# Side-chain replacements in a minibinder against an archaeal DUF1697 domain-containing protein

The target is a DUF1697 domain-containing protein from Archaea.

Target sequence: MDRGVAFIRGIGMFGRNNYRKEEILECLDQIKSFRIVGMYGNDNVIFEKEGMHYASAGKAIEDALERKFGKKFYVTTRSISTIKAIAEKFGNQML

Starting binder sequence: MSELQKALEGEDDFGDVVLGALDEVNAKTYLKSPEKFTRQFAKAFRKQFKKKVGKEPPSMEETEEYVEDIVSLILFYLLVLN

Structure prediction before any mutation:
């Protein structure tokens, strides 16, 4: 089971966020072979997947959001291992 | 921005550009001035993007927005996930 991060564009920014986290999480929980670990901020999702490519996970999120809210979203996914490497380099520079 | 997302769709390119950009900046600058760090990081990102991807990088304004999201994710990972 692979863990990743989805960056969702178009959900809304500060002061214009019309989408509640609960509504988003409920929508995404119904995607098969896909599990939401959590959200950070209003527009980034941590997920786990089985046998699904990262691009397919992004497409599934886009489709689920469009079905729920009736508008197009753009999603980019990254593996958690890539995020870990980046975060560790940043953190080590703080030492 | 969809063009930057498409250009960095490959995981290796994304990682290489970001890690390379971090080699050219000082994360401690973020503690003193997040805005100054963002500009320095965006400049380094644009340099690495051109070098690694071989295409003209997006504007400084677009790049600053993108790297701010990256910093937010870095901080979330370090403070929440790690």
């Amino acid at each position: 089971m692979d863990r990743g991060v989805a960056f969702i564009r178009g959900i809304g920014m500060f002061g214009r966020n019309n989408y509640r986290k609960e509504e988003i999480l409920e929508c995404l929980d119904q995607i098969k072979s896909f599990r939401i670990v959590g959200m950070y901020g209003n527009d980034n999702v941590i997920f786990e997947k089985e046998g699904m490519h990262y691009a397919s996970a992004g497409k599934a999120i886009e489709d689920a959001l469009e079905r729920k809210f009736g508008k197009k979203f753009y999603v980019t996914t990254r593996s958690i291992s890539t995020i870990k490497a980046i975060a560790e380099k940043f953190g080590n520079q703080m030492l | 921005m969809s063009e930057l997302q498409k250009a960095l769709e490959g995981e290796d390119d994304f990682g290489d550009v970001v890690l390379g950009a971090l080699d050219e900046v000082n994360a401690k600058t973020y503690l003193k001035s997040p805005e100054k760090f963002t500009r320095q990081f965006a400049k380094a990102f644009r340099k690495q993007f051109k070098k690694k991807v071989g295409k003209e990088p997006p504007s400084m304004e677009e790049t600053e927005e993108y790297v701010e999201d990256i910093v937010s994710l870095i901080l979330f990972y370090l403070l929440v996930l790690n």

All structures and outcomes here are computed predictions, with no experimental confirmation.

## Contacts with the target's C-terminal helix and strands

The first mutant carries A27M. In binder helix 3, A27 rests against target F90, Q93 and M94 and makes a backbone hydrogen bond to Q93. The replacement is predicted to destabilize the complex. No reliable pose emerges, so the new contacts are unknown; methionine may be too long for this space.

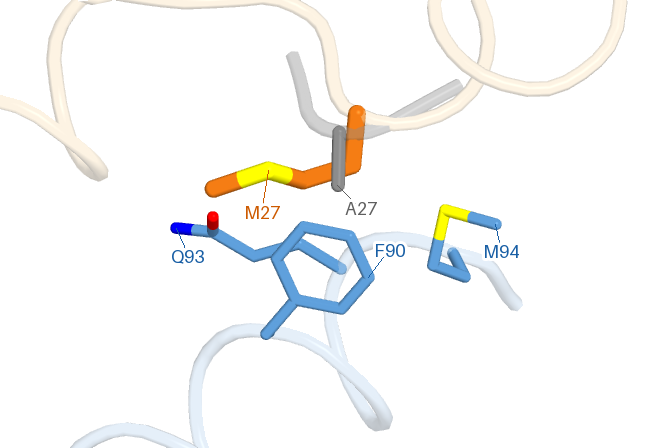
A27M beside target F90, Q93 and M94, with the old side chain in gray, the new one in orange and target residues in blue. Here and below, any dashes link polar atoms that lie close in one sampled model; the text counts only contacts that most of the models share.

L8E alters a binder loop residue whose backbone hydrogen-bonds to target R78. This mutant ranks worse and cannot be placed on the target with confidence. Glutamate has the same backbone atoms, so leucine may matter indirectly, perhaps by holding the loop in shape.

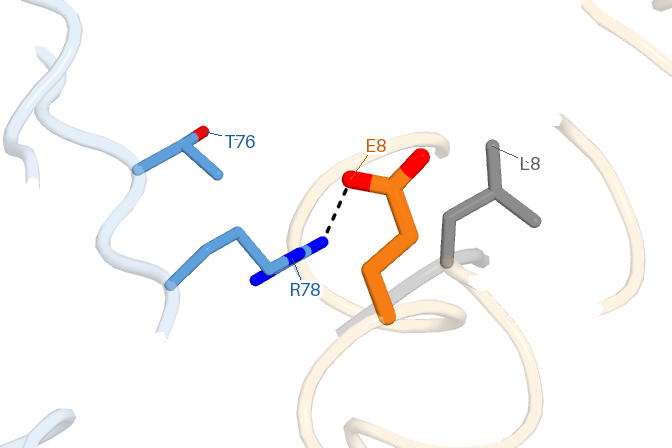
L8E with target T76 and R78.

F76M+L78K changes binder helix 5, where F76 lies against target Y40 and I46, and L78 against target A87. Predicted affinity is lower. M76 meets target V5, Y40 and N44, while K78 only grazes target A87. Losing the aromatic ring or putting a charge at a nonpolar contact could each be responsible.

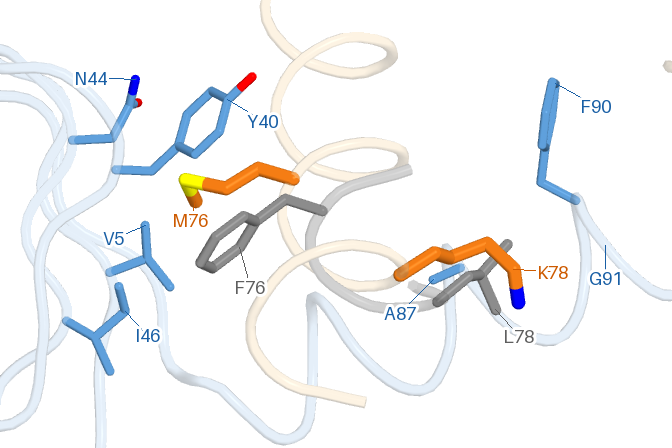
F76M+L78K among target V5, Y40, N44, I46, A87, F90 and G91.

T63S+V80I replaces two helix 5 residues that have no steady contact with the target. Predicted binding is much stronger, and this mutant becomes the parent sequence. S63 still makes no lasting contact, but I80 reaches target Y40. The pose also shifts: binder E9 settles against target H53, and binder E11 and E65 form salt bridges with target R78 and R9, respectively. Isoleucine's extra carbon plausibly extends the nonpolar interface, although neither replacement is tested alone.

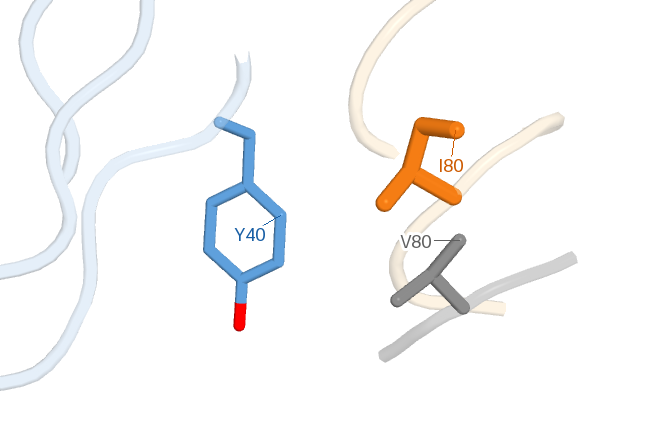
V80I next to target Y40.

## The binder's N-terminal helices

E24K reverses a charge in binder helix 2, at a position with no persistent target contact. Computed binding goes down sharply. K24 finds no partner either, yet the binder's E11 and E65 salt bridges are lost. Local contacts do not explain this, though a longer-range electrostatic effect is possible near the target's basic residues.

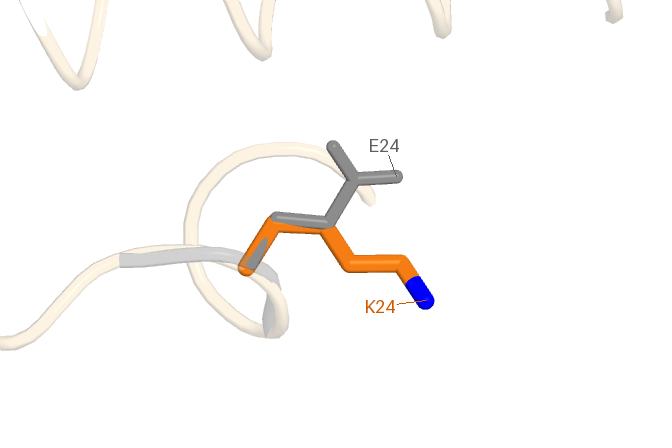
E24K, with the old binder overlaid on the new pose and no target residue near enough to draw.

In Q5E+V53L, binder Q5 starts out just brushing target A55, and binder V53 has no steady partner. The mutant ranks worse than the parent sequence. E5 forms a salt bridge with target R9, while binder E65 loses its own bridge to that arginine; L53 stays out of contact. The two glutamates may compete, but a contribution from V53L cannot be excluded.

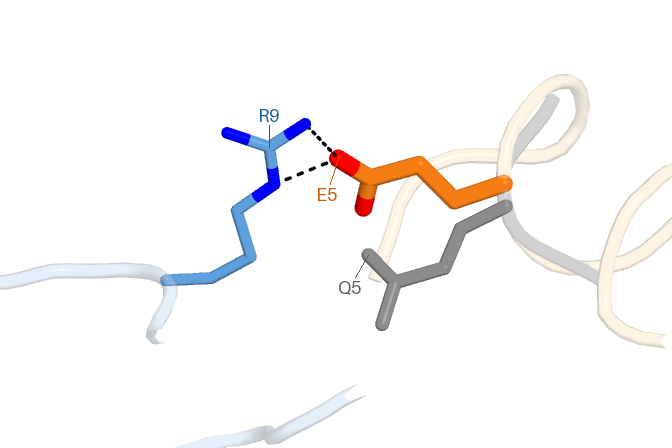
Q5E and target R9, with the old binder overlaid on the new pose.

M1N changes the binder's first residue, which lightly touches target R9 and Y74. The replacement is predicted to stabilize the complex and is carried forward in the parent sequence. N1 makes only glancing contacts with target R9, Y74, V75 and T76. These offer no clear explanation, though a small polar residue may suit this edge of the interface.

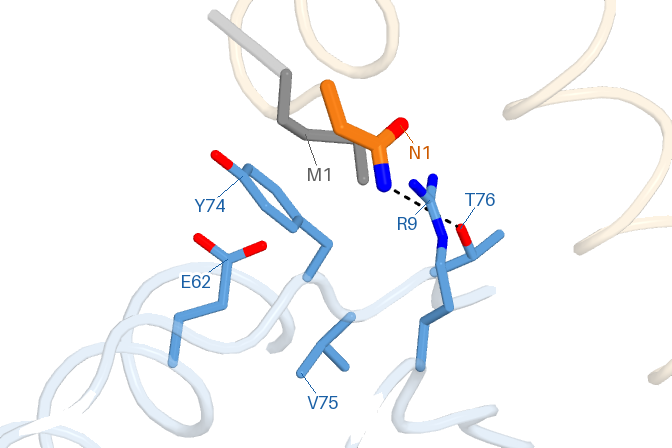
M1N near target R9, E62, Y74, V75 and T76.

## Binder helix 5 and the target's strands

I80V+L81F alters neighboring binder residues that lean on target Y40 and I46, respectively. Predicted affinity is far lower. Neither V80 nor F81 holds a steady contact, and the salt bridge from binder E11 to target R78 disappears. Valine may be too short and phenylalanine the wrong shape, but their effects cannot be separated.

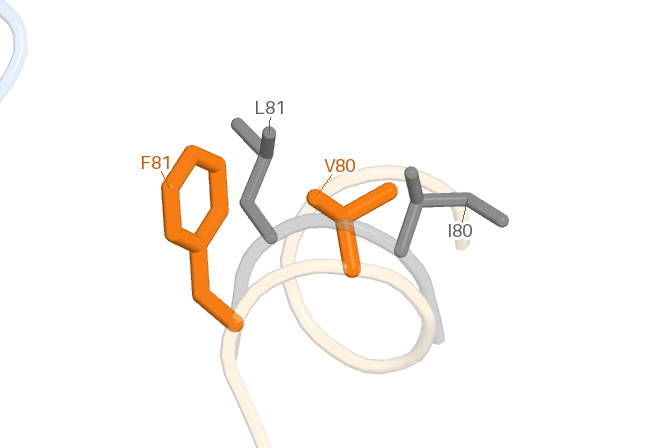
I80V+L81F, with the old binder superimposed on the new pose and no target residue within drawing range.

E65V removes the binder carboxylate that pairs with target R9. The mutant ranks far worse. V65 has no lasting contact, and binder E9 and E11 lose their respective links to target H53 and R78. Valine cannot pair with arginine, and the wider losses suggest that this salt bridge helps set the pose.

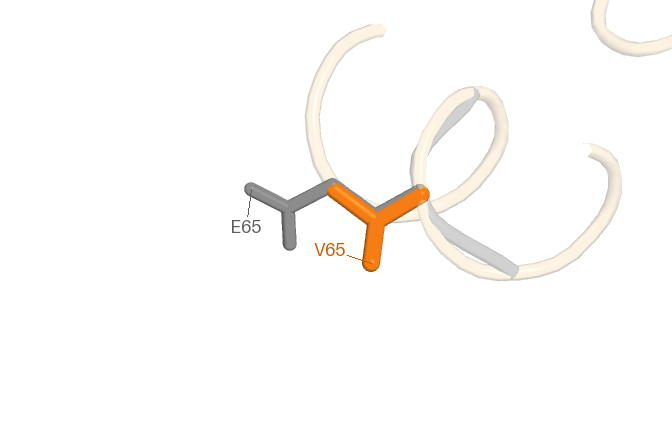
E65V, with the old binder laid over the new pose and no target residue close enough to show.

D69G acts on a binder aspartate that touches target F7, hydrogen-bonds to target T76 and forms a salt bridge with target R9. Predicted binding is much weaker. G69 retains only a faint contact with target F7. Losing both polar interactions is the likely cause, and glycine may also loosen the helix.

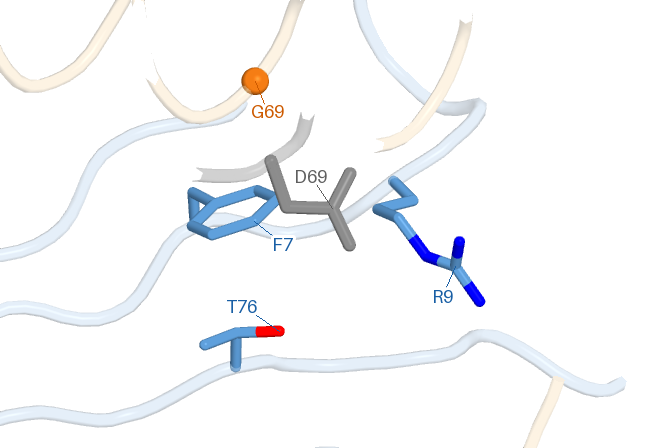
D69G with target F7, R9 and T76.

F37L+L81M exchanges two hydrophobic binder residues: F37 in helix 4 contacts target F90, and L81 contacts target I46. Computed binding goes down. Both new residues keep those partners, but binder Y30 loses its contact with target F90. A poorer fit around that ring is one possibility, although either replacement could account for the result.

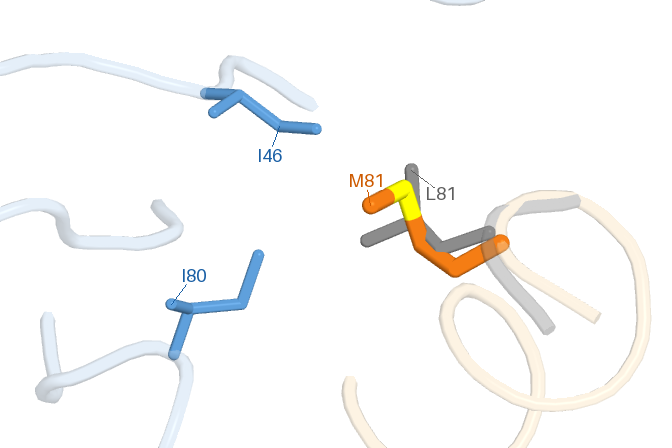
L81M beside target I46 and I80.

## Binder helix 2 and the region around target R9 and R78

G20K adds a long, basic side chain to binder helix 2, where glycine has no steady target contact. Predicted affinity is higher, and the replacement joins the parent sequence. K20 does not engage the target either. Elsewhere, binder E11 gains packing and a hydrogen bond to the backbone at target S79, and binder Y66 gains a hydrogen bond to target R78. The benefit is probably indirect, since lysine favors a helix more than glycine does.

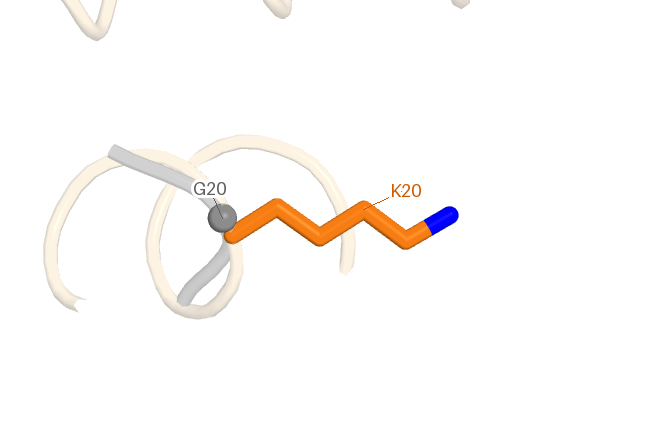
G20K, with no target residue near enough to draw.

L8Q puts a neutral amide at the binder loop position whose backbone bonds to target R78. It is predicted to destabilize the complex greatly, and the pose is too uncertain to interpret. Because glutamate and glutamine both rank below leucine, the loss of its branched, nonpolar side chain is a likelier explanation than charge alone.

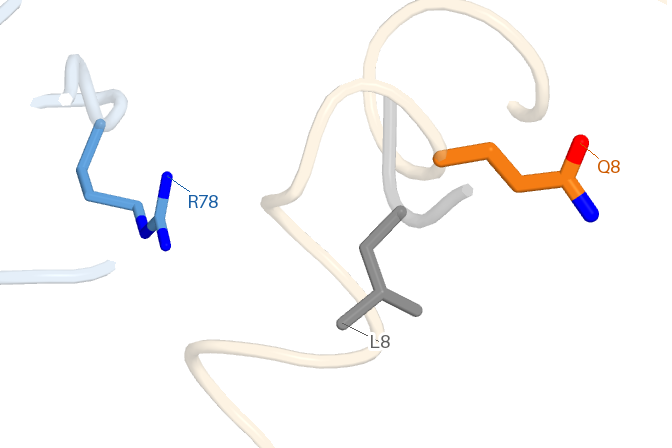
L8Q beside target R78.

N1Y introduces an aromatic ring where binder N1 skims target R9, Y74 and V75. The mutant ranks far worse. Y1 lies against target Y74 and hydrogen-bonds to target T76, but binder D69 loses its bond to that threonine, and binder Q5 loses its bond to the backbone of target T77. The bulky residue may gain its contacts at the expense of more useful ones.

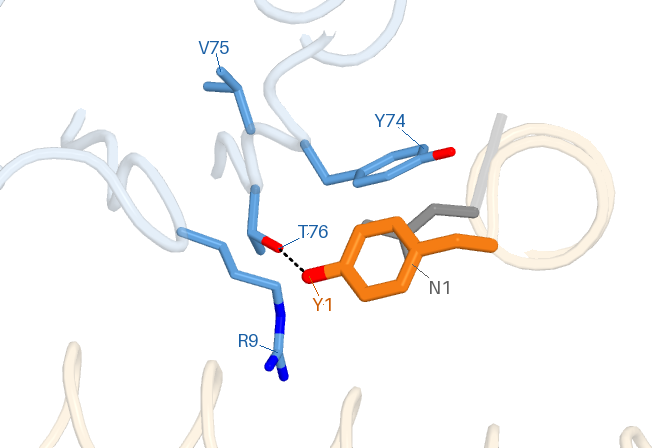
N1Y with target R9, Y74, V75 and T76.

S72F enlarges a residue in binder helix 5 that sits against target F7. Computed binding drops steeply. F72 makes no steady target contact, and the hydrogen bonds from binder Q5 to target T77 and from binder E9 to target H53 vanish. There is probably too little room for a second ring beside target F7.

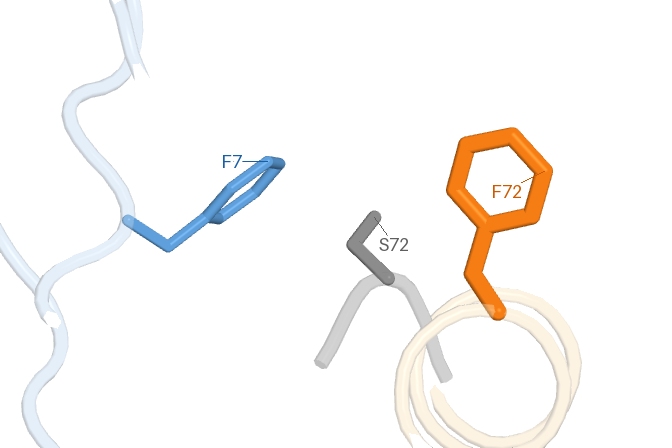
S72F next to target F7.

Y66F removes the hydroxyl from a binder tyrosine that hydrogen-bonds to target R78. Predicted affinity is much lower. F66 has no lasting partner, and binder Q5 and E9 also lose hydrogen bonds. As the ring is unchanged, the hydroxyl appears to support the surrounding polar network.

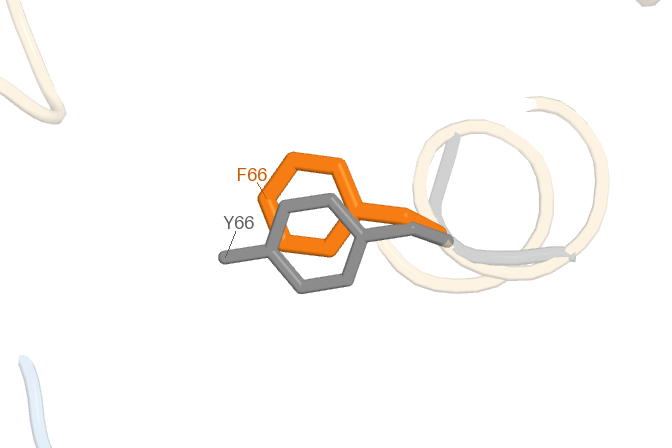
Y66F, with the old binder overlaid on the new pose and no target residue within drawing range.

E11R reverses the charge of binder E11, which forms a salt bridge with target R78, hydrogen-bonds to target S79 and T82, and touches target Y54. Predicted binding is far weaker. R11 keeps none of these contacts. Arginine cannot replace a carboxylate as a hydrogen-bond acceptor and is probably repelled by target R78.

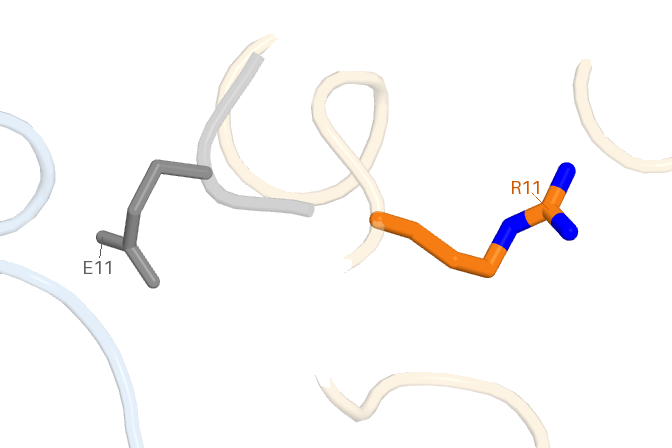
E11R, with the old binder superimposed on the new pose and no target residue close enough to show.

Q5E now appears alone, in a parent sequence where binder Q5 rests on target A55 and hydrogen-bonds to the backbone of target V75 and T77. The mutant ranks far worse. E5 again pairs with target R9, giving up those backbone bonds, and binder E9 parts from target H53. Glutamine's amide can both donate and accept hydrogen bonds, which probably suits this strand better than a carboxylate drawn toward the arginine.

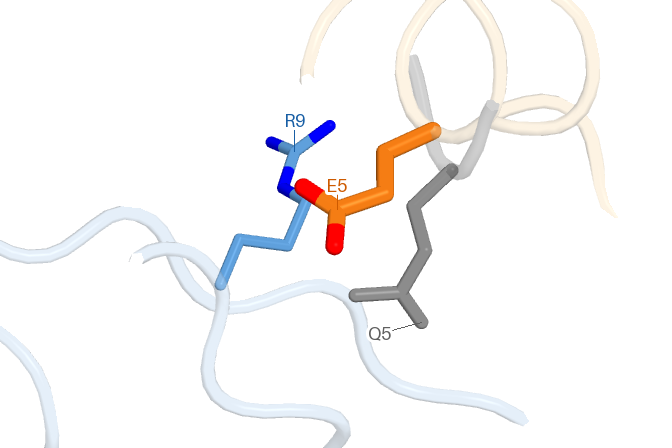
Q5E with target R9, the old binder laid over the new pose.

## The complete interface

The best design carries M1N+G20K+T63S+V80I. It ranks far better than the starting binder, and its interface is predicted with confidence.

Final binder sequence: NSELQKALEGEDDFGDVVLKALDEVNAKTYLKSPEKFTRQFAKAFRKQFKKKVGKEPPSMEESEEYVEDIVSLILFYLLILN

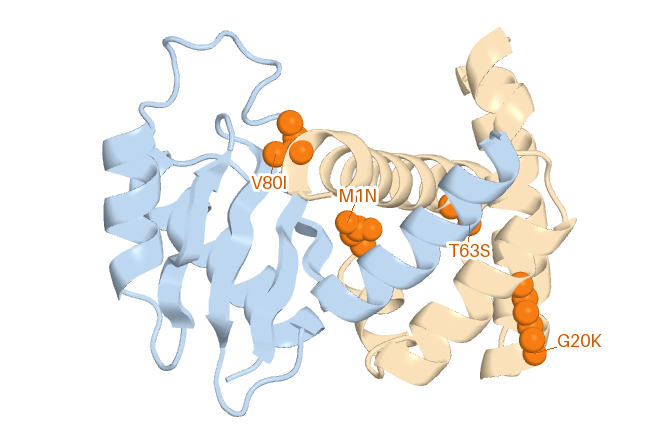
The whole final complex, with the target in pale blue, the binder in pale orange and side chains that differ from the start as orange spheres.

The predictions favor a broad nonpolar surface against the target's C-terminal helix. Binder F14, V18, L19, L22, A27, Y30, L31, F37, I74 and L78 cover target I86, A87, F90 and M94, although most of these binder positions are untested. Alanine is preferred to methionine at position 27. On the target's strands, binder L73, F76, I80 and L81 supply hydrophobic contacts to target V5, F7, Y40 and I46, with the evidence for binder positions 76, 80 and 81 coming only from paired replacements. Binder position 72 appears to need a small side chain.

Beside this surface, the predictions favor a specific polar network: acidic binder E11 facing target R78, acidic binder E65 and D69 facing target R9, a tyrosine hydroxyl at binder position 66, and a glutamine at position 5 to bond with the target's backbone. Residues with little or no side-chain contact also count, with asparagine preferred at binder position 1, leucine at 8, lysine at 20 and glutamate at 24.

Predicted binding suffers when the binder's acidic side chains at 11, 24, 65 or 69 are removed or reversed in charge, when position 8 becomes polar, or when a ring is placed at 1 or 72. A new contact, such as those made by binder Y1 and E5, can accompany lower predicted affinity when existing hydrogen bonds are lost with it.